# Side-chain swaps in a minibinder against a Bacillota polyketide cyclase

The target is a polyketide cyclase from Bacillota.

Target sequence: MWKFEHTVTTTANAETIWNLYSDISTWVEWDKGIVHASLEGAFVAGTRGLLQPEGQDRLRFELKEVNPLHSFSDVTDMPDAGIQVHFTHHIVETAEGTSVTHKVMITGQNAEDLGPKIGAGMAKGIPHTIEGLVALALERERQHAV

Starting binder sequence: MSINERLAREYVKSLSKEERKEVANIDYIGVLAAQQEGPKSPRVVLFYFALVIKYREVAKELL

Predicted complex (target, then binder):
Amino acid sequence: MWKFEHTVTTTANAETIWNLYSDISTWVEWDKGIVHASLEGAFVAGTRGLLQPEGQDRLRFELKEVNPLHSFSDVTDMPDAGIQVHFTHHIVETAEGTSVTHKVMITGQNAEDLGPKIGAGMAKGIPHTIEGLVALALERERQHAV
Amino acid sequence: MSINERLAREYVKSLSKEERKEVANIDYIGVLAAQQEGPKSPRVVLFYFALVIKYREVAKELL
Repeated sequence: MWKFEHTVTTTANAETIWNLYSDISTWVEWDKGIVHASLEGAFVAGTRGLLQPEGQDRLRFELKEVNPLHSFSDVTDMPDAGIQVHFTHHIVETAEGTSVTHKVMITGQNAEDLGPKIGAGMAKGIPHTIEGLVALALERERQHAV
Repeated sequence: MSINERLAREYVKSLSKEERKEVANIDYIGVLAAQQEGPKSPRVVLFYFALVIKYREVAKELL
């Protein structure tokens, strides 16, 4: 098993961040490099979705846990590589502000071999994805305050 | 045919026999090459990995 997580603290409200997570159409705005994102149903556990970069095949994901305003997780199965990639997202309100944590966990029969090889690149991108999400959340709060 | 399979076949068909052997026998996937373009979403890294898996599969087929 391979894993990595990163936390960013922000003044954005947990509800604003949750509204971005739960609205799949926003993912192309804050999850850079995704040109298409869709769900086959509501933003609840068990719903399957698709993500697509420019000029490549779609990758399927499934929502595993959905706790509104607090957390959700999704999984992409890569059977040809013998791994599963788990994405976990947490929002925690604290005295210092809103803490946003993204975690990647790689499991499966080849996770010990492949995890370090692909996980380093994923880990490098996690802080930038959170920063993009938080920046979008703050921008939406500024627009709504009018 | 999937987009990744088409891309892989176009790429591998352009390679020499020796180059196909190198691609077919990659012991590690070129995740570092994707990172040379700067930090990417973890999902984008995963997409690139899926493409490289297809490259290896096609190279083995066309040896």

All structures and outcomes here are computed predictions, untested by experiment.

## Helix 1 and the helix 4 face

Alanine in place of binder Leu7 is predicted to be tolerated. The helix 1 leucine only grazes target Gly55, so there appears to be little to lose. The swap brings no gain, and the parent sequence, meaning the best design so far, stays unchanged.

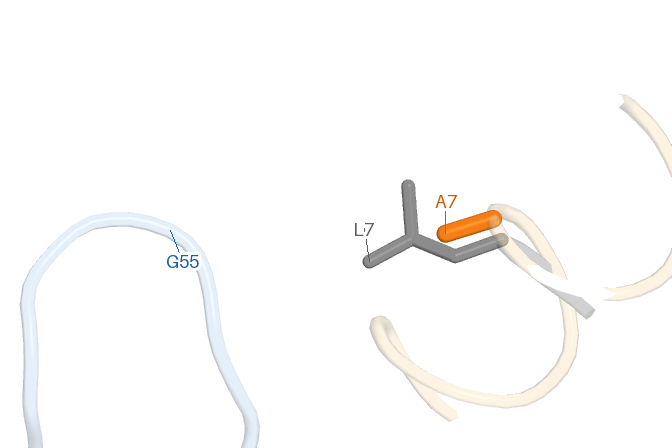
Alanine in place of Leu7 near target Gly55, with the old side chain gray, the new one orange and the target blue. Throughout, dashed lines are the polar contacts of just the one model drawn; the text counts only contacts that most of the models share.

Asparagine in place of Tyr48 is predicted to be advantageous and enters the parent sequence. On helix 4, a glancing contact with target Gln56 becomes a hydrogen bond, suggesting that the compact amide suits this polar neighbor better than the ring.

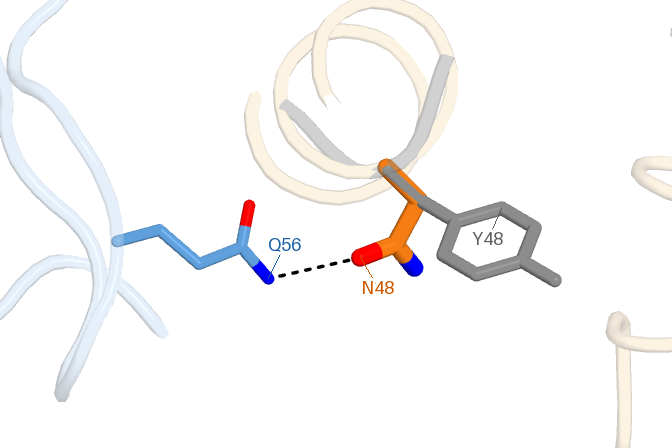
Asparagine in place of Tyr48, beside target Gln56.

A design with isoleucine in place of Asp27 and glutamate in place of Phe49 is predicted to be severely damaging, and the binder cannot be reliably positioned. In the parent sequence, Asp27 on helix 3 forms a salt bridge with target Lys117, while Phe49 rests against target Met78, Ala81 and Ile118. Losing the ion pair or charging a nonpolar patch could each be responsible.

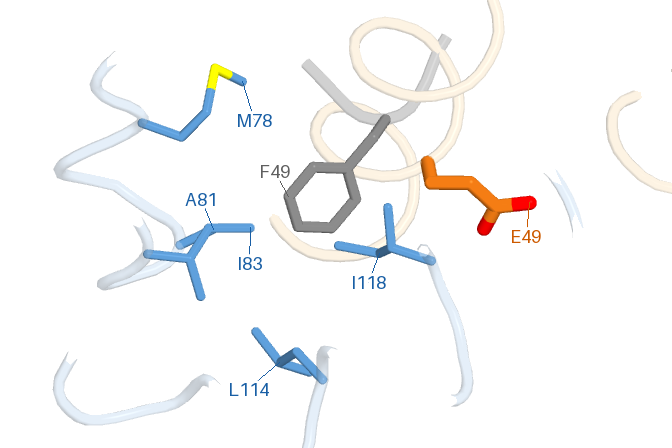
Glutamate in place of Phe49, with target Met78, Ala81 and Ile118.

Lysine in place of Asn4 is predicted to be damaging. The backbone hydrogen bond from this helix 1 position to target Asp57 survives, but the asparagine side chain's bond to the Asp57 backbone disappears, as does the bond from binder Ser2. The short amide probably holds this end of the binder in register.

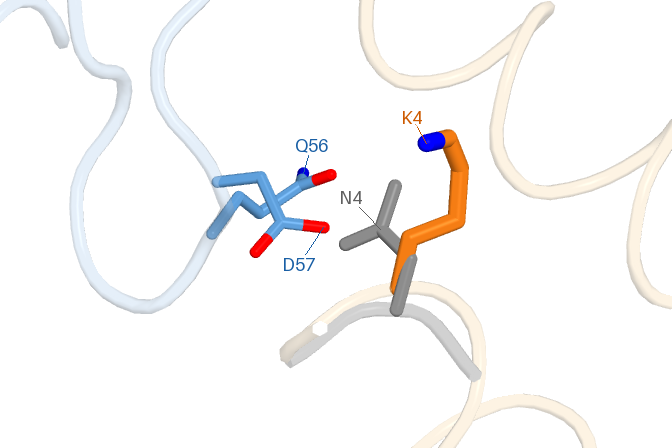
Lysine in place of Asn4, near target Gln56 and Asp57.

## Helix 3, the following loop and helix 4

Methionine in place of Gln36 is predicted to be tolerated but is not retained. The loop glutamine only brushes target Gly121, and methionine finds no lasting partner.

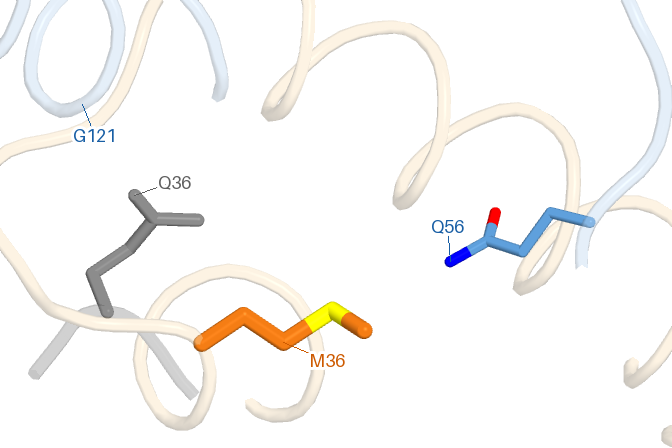
Methionine in place of Gln36, with target Gln56 and Gly121.

Together, leucine in place of Ala33 and arginine in place of Pro39 are predicted to be advantageous, and both are carried forward. Leucine reaches from helix 3 to target Ile118, a hydrophobic contact that alanine lacks. In the loop, arginine keeps proline's contact with target His128, adds a hydrogen bond to it and lies along target Lys124. Either swap or both could supply the gain.

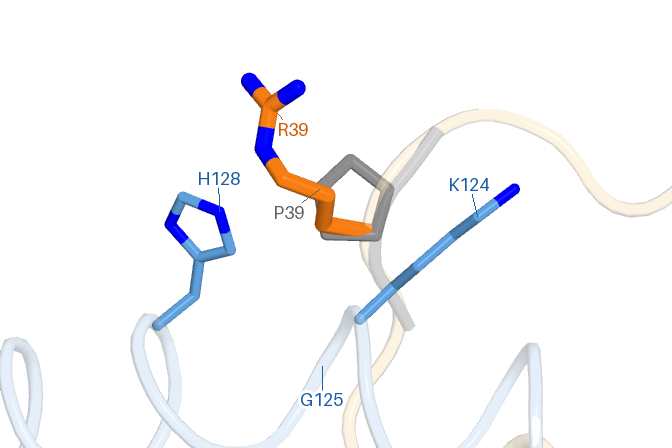
Arginine in place of Pro39, beside target Lys124 and His128.

With methionine in place of Phe47, the effect is predicted to be damaging. The helix 4 ring meets target Ile34, Leu51, Gln52, Pro53 and Leu59. Methionine keeps Pro53 and Leu59 but shifts toward target Gln56, Asp57 and Arg58, a polar stretch that probably suits it less.

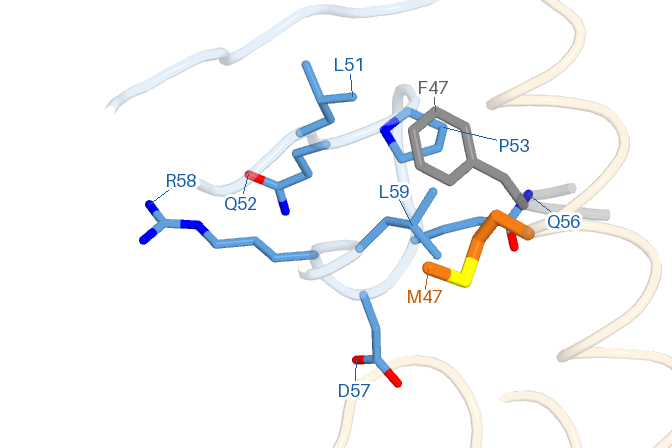
Methionine in place of Phe47, among target Leu51, Pro53, Gln56 and Leu59.

Phenylalanine in place of Gln36 is predicted to be advantageous and joins the parent sequence. Neither side chain steadily touches the target. Binder Pro42 gains target Phe87, while the salt bridges from binder Asp27 to target Lys117 and from binder Arg43 to target Asp31 are lost. These contacts do not explain the gain.

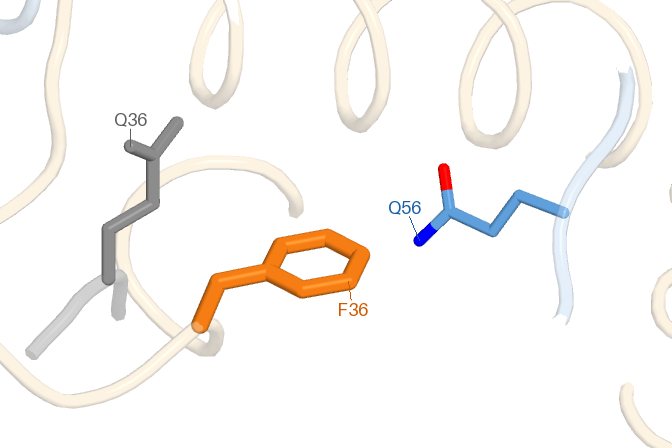
Phenylalanine in place of Gln36, with target Gln56.

Threonine in place of Arg39, paired with methionine in place of Ile53, is predicted to be tolerated; neither is kept. Threonine lies against target Lys124 and His128 without the hydrogen bond, and methionine takes over the helix 4 contact with target Ala81. The preserved packing may be sufficient.

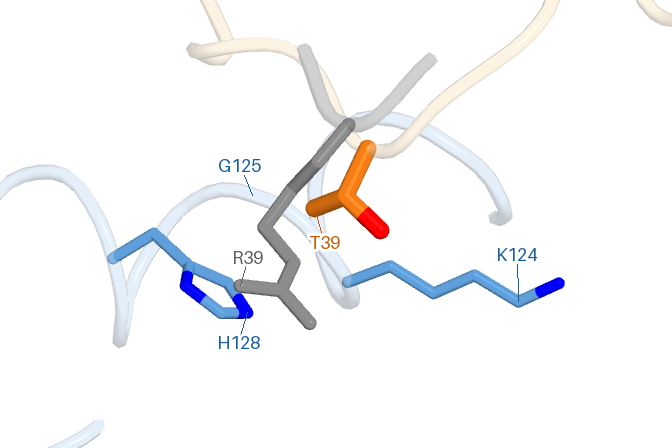
Threonine in place of Arg39, near target Lys124 and His128.

Combining serine in place of binder Leu51 with aspartate in place of Glu57 is predicted to be strongly damaging. Helix 4 gives up only a faint contact with target Gln56 and a like-charge approach to target Asp80, which hardly explains the result. However, binder Ile26 and Leu33 also leave target Leu114 and Ile118. Both new residues favor helices less than those they replace, so the binder's own fold may suffer.

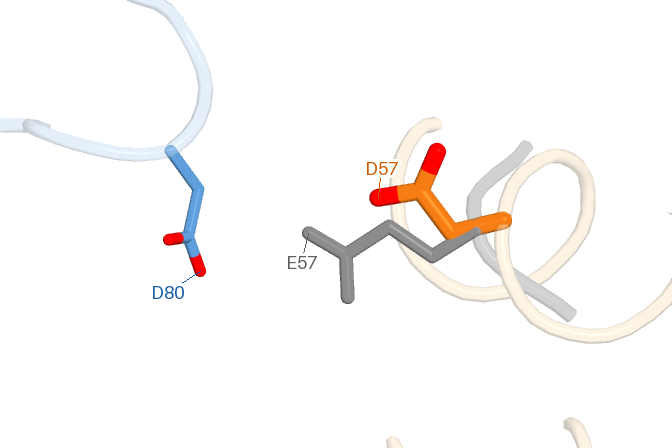
Aspartate in place of binder Glu57, with target Asp80.

Leucine in place of Phe47 is predicted to be tolerated, though phenylalanine stays. Leucine holds target Pro53 and Leu59 and releases target Ile34 and Leu51. Methionine sheds those contacts too, so the difference may be that the branched leucine does not stray toward the polar stretch.

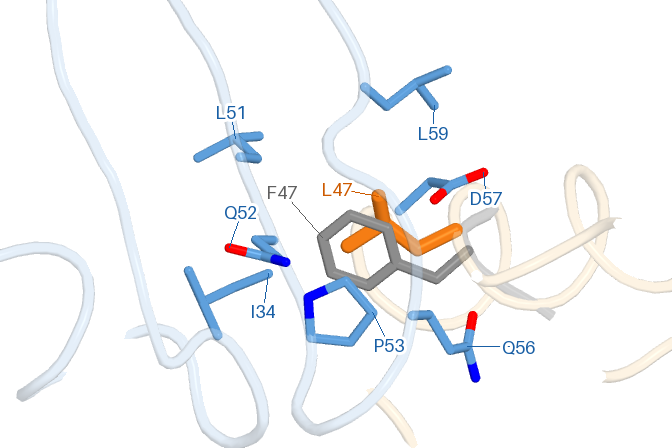
Leucine in place of Phe47, among target Ile34, Leu51, Pro53 and Leu59.

## Polar contacts around the hydrophobic center

Leucine in place of Asn4 is predicted to be severely damaging. Although similar in size, its side chain cannot hydrogen bond to the backbone of target Asp57. As with lysine, binder Ser2 also loses its bond to Asp57, again pointing to a need for the amide.

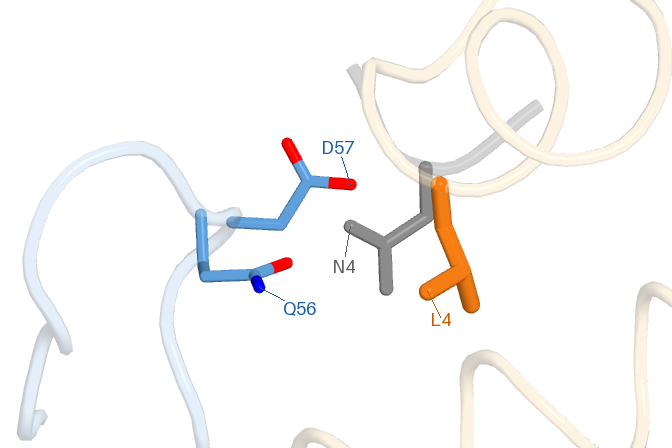
Leucine in place of Asn4, near target Gln56 and Asp57.

Serine in place of Arg39 is predicted to be tolerated and is not adopted. It merely skims target Gly125 and His128, so arginine's hydrogen bond to His128 appears dispensable in this parent sequence.

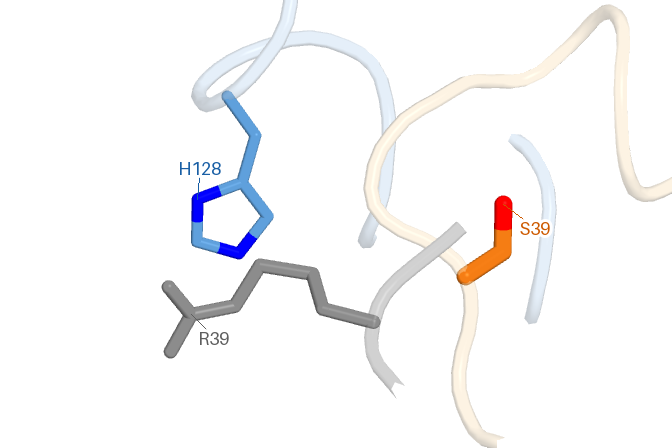
Serine in place of Arg39, beside target His128.

When leucine in place of Phe47 accompanies tyrosine in place of Asn48, the pair is predicted to be damaging. Leucine keeps most of the ring's neighbors, while tyrosine leans on target Gln56 without a hydrogen bond. Because leucine alone is tolerated, the return to tyrosine is the likelier cause.

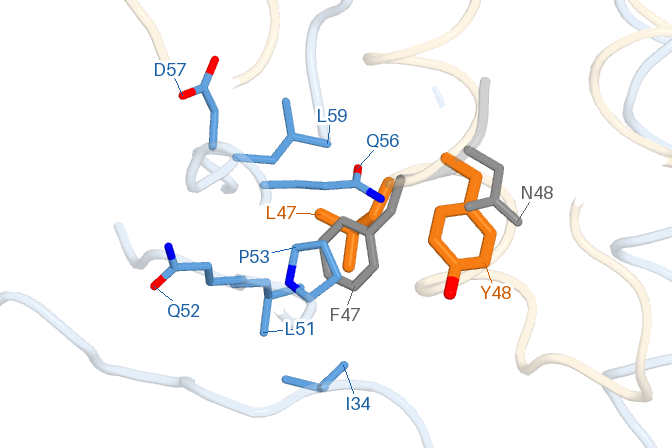
Leucine in place of Phe47 and tyrosine in place of Asn48, with target Pro53, Gln56 and Leu59.

A design carrying lysine in place of Arg39 and leucine in place of Arg43 is predicted to be damaging. Lysine touches target His128 without bonding to it. On helix 4, leucine retains contact with target Asp31, Ile34, Leu51 and Phe87 but cannot form the salt bridge to target Asp74. As position 39 accepts other residues, that lost bridge is the more plausible cause, although no design isolates it.

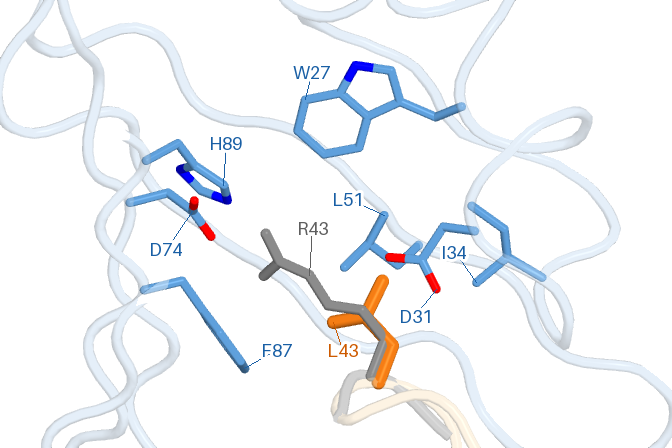
Leucine in place of Arg43, among target Asp31, Ile34, Leu51, Asp74 and Phe87.

## The contact faces of helices 3 and 4

Tryptophan in place of Gly30 is predicted to be damaging. The ring settles against target Lys117, which glycine scarcely reaches, but binder Ile26 loses target Leu114. The added bulk may displace helix 3.

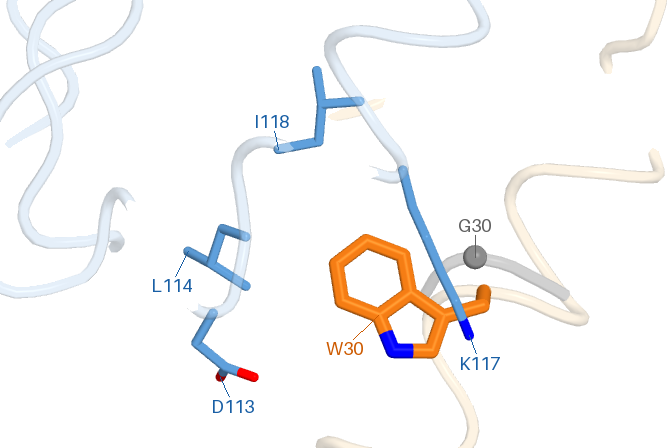
Tryptophan in place of Gly30, near target Leu114 and Lys117.

For glycine in place of Asn48, the effect is predicted to be strongly damaging. The hydrogen bond to target Gln56 vanishes, and binder Arg43, Leu46 and Ile53 lose target Ile34, Met122 and Ala81, respectively. Glycine's flexibility probably loosens helix 4 as well.

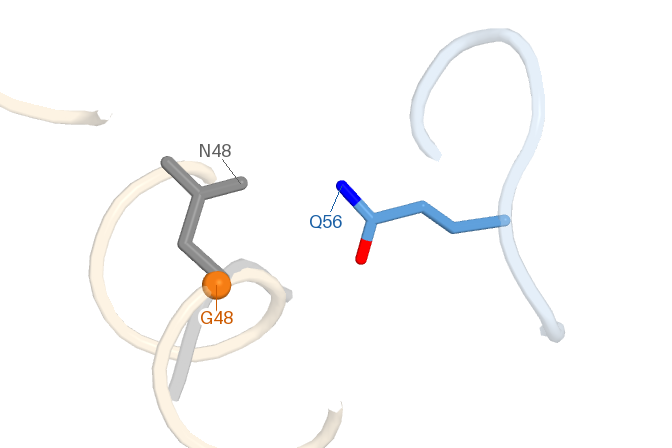
Glycine in place of Asn48, beside target Gln56.

Tyrosine in place of Val44 and methionine in place of Phe49 are jointly predicted to be damaging. Tyrosine adds target Pro53 to valine's contact with target Gly33, but methionine misses target Ile83, and binder Leu46 parts from target Leu59. Either swap could disturb the hydrophobic fit of helix 4.

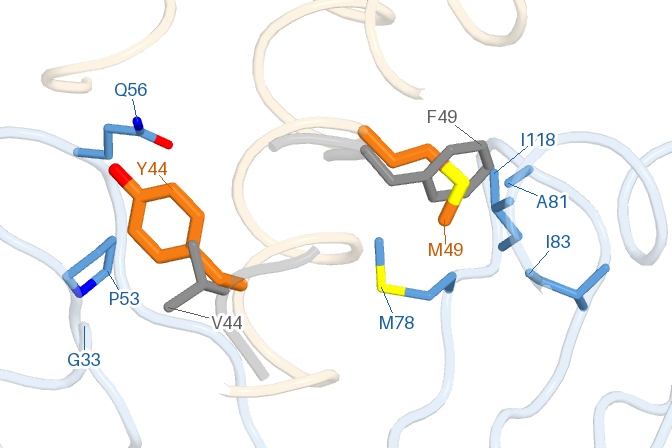
Tyrosine in place of Val44 and methionine in place of Phe49, with target Gly33, Pro53, Met78 and Ile83.

## The interface as a whole

The best design carries Leu33, Phe36, Arg39 and Asn48. This combination is predicted to be highly advantageous relative to the start, and its interface is modelled with confidence.

Final binder sequence: MSINERLAREYVKSLSKEERKEVANIDYIGVLLAQFEGRKSPRVVLFNFALVIKYREVAKELL

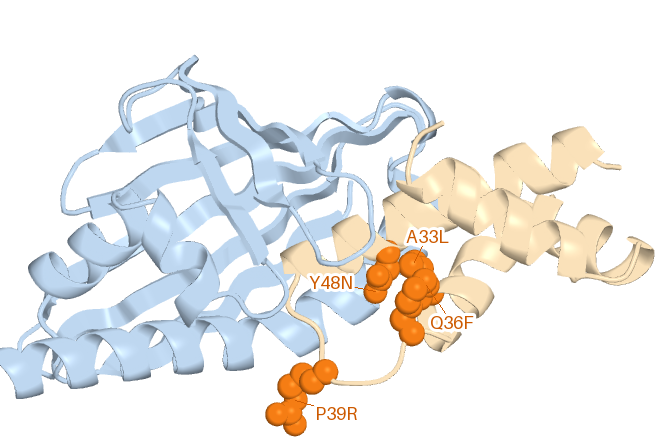
The final complex, with the target pale blue, the binder pale orange and side chains that differ from the start as orange spheres.

The predictions favor a hydrophobic face on binder helix 4. Pro42, Val45 and Leu46, never varied here, gather around target Met122. Position 47 suits phenylalanine or leucine against target Pro53 and Leu59, and Phe49 covers target Met78, Ala81, Ile83 and Ile118. Around this face, the favored polar residues are Asn4 at target Asp57, Asn48 at target Gln56 and probably Arg43 at target Asp74. Binder Leu33 extends the nonpolar contact, Phe36 helps for unclear reasons, and positions 7 and 39 appear permissive.

The predictions disfavor losing either asparagine, methionine at 47 and tryptophan at 30. Less certainly, because the evidence comes from paired swaps, they argue against a charge at 49, a bulky ring at 44 and weak helix formers at 51 and 57.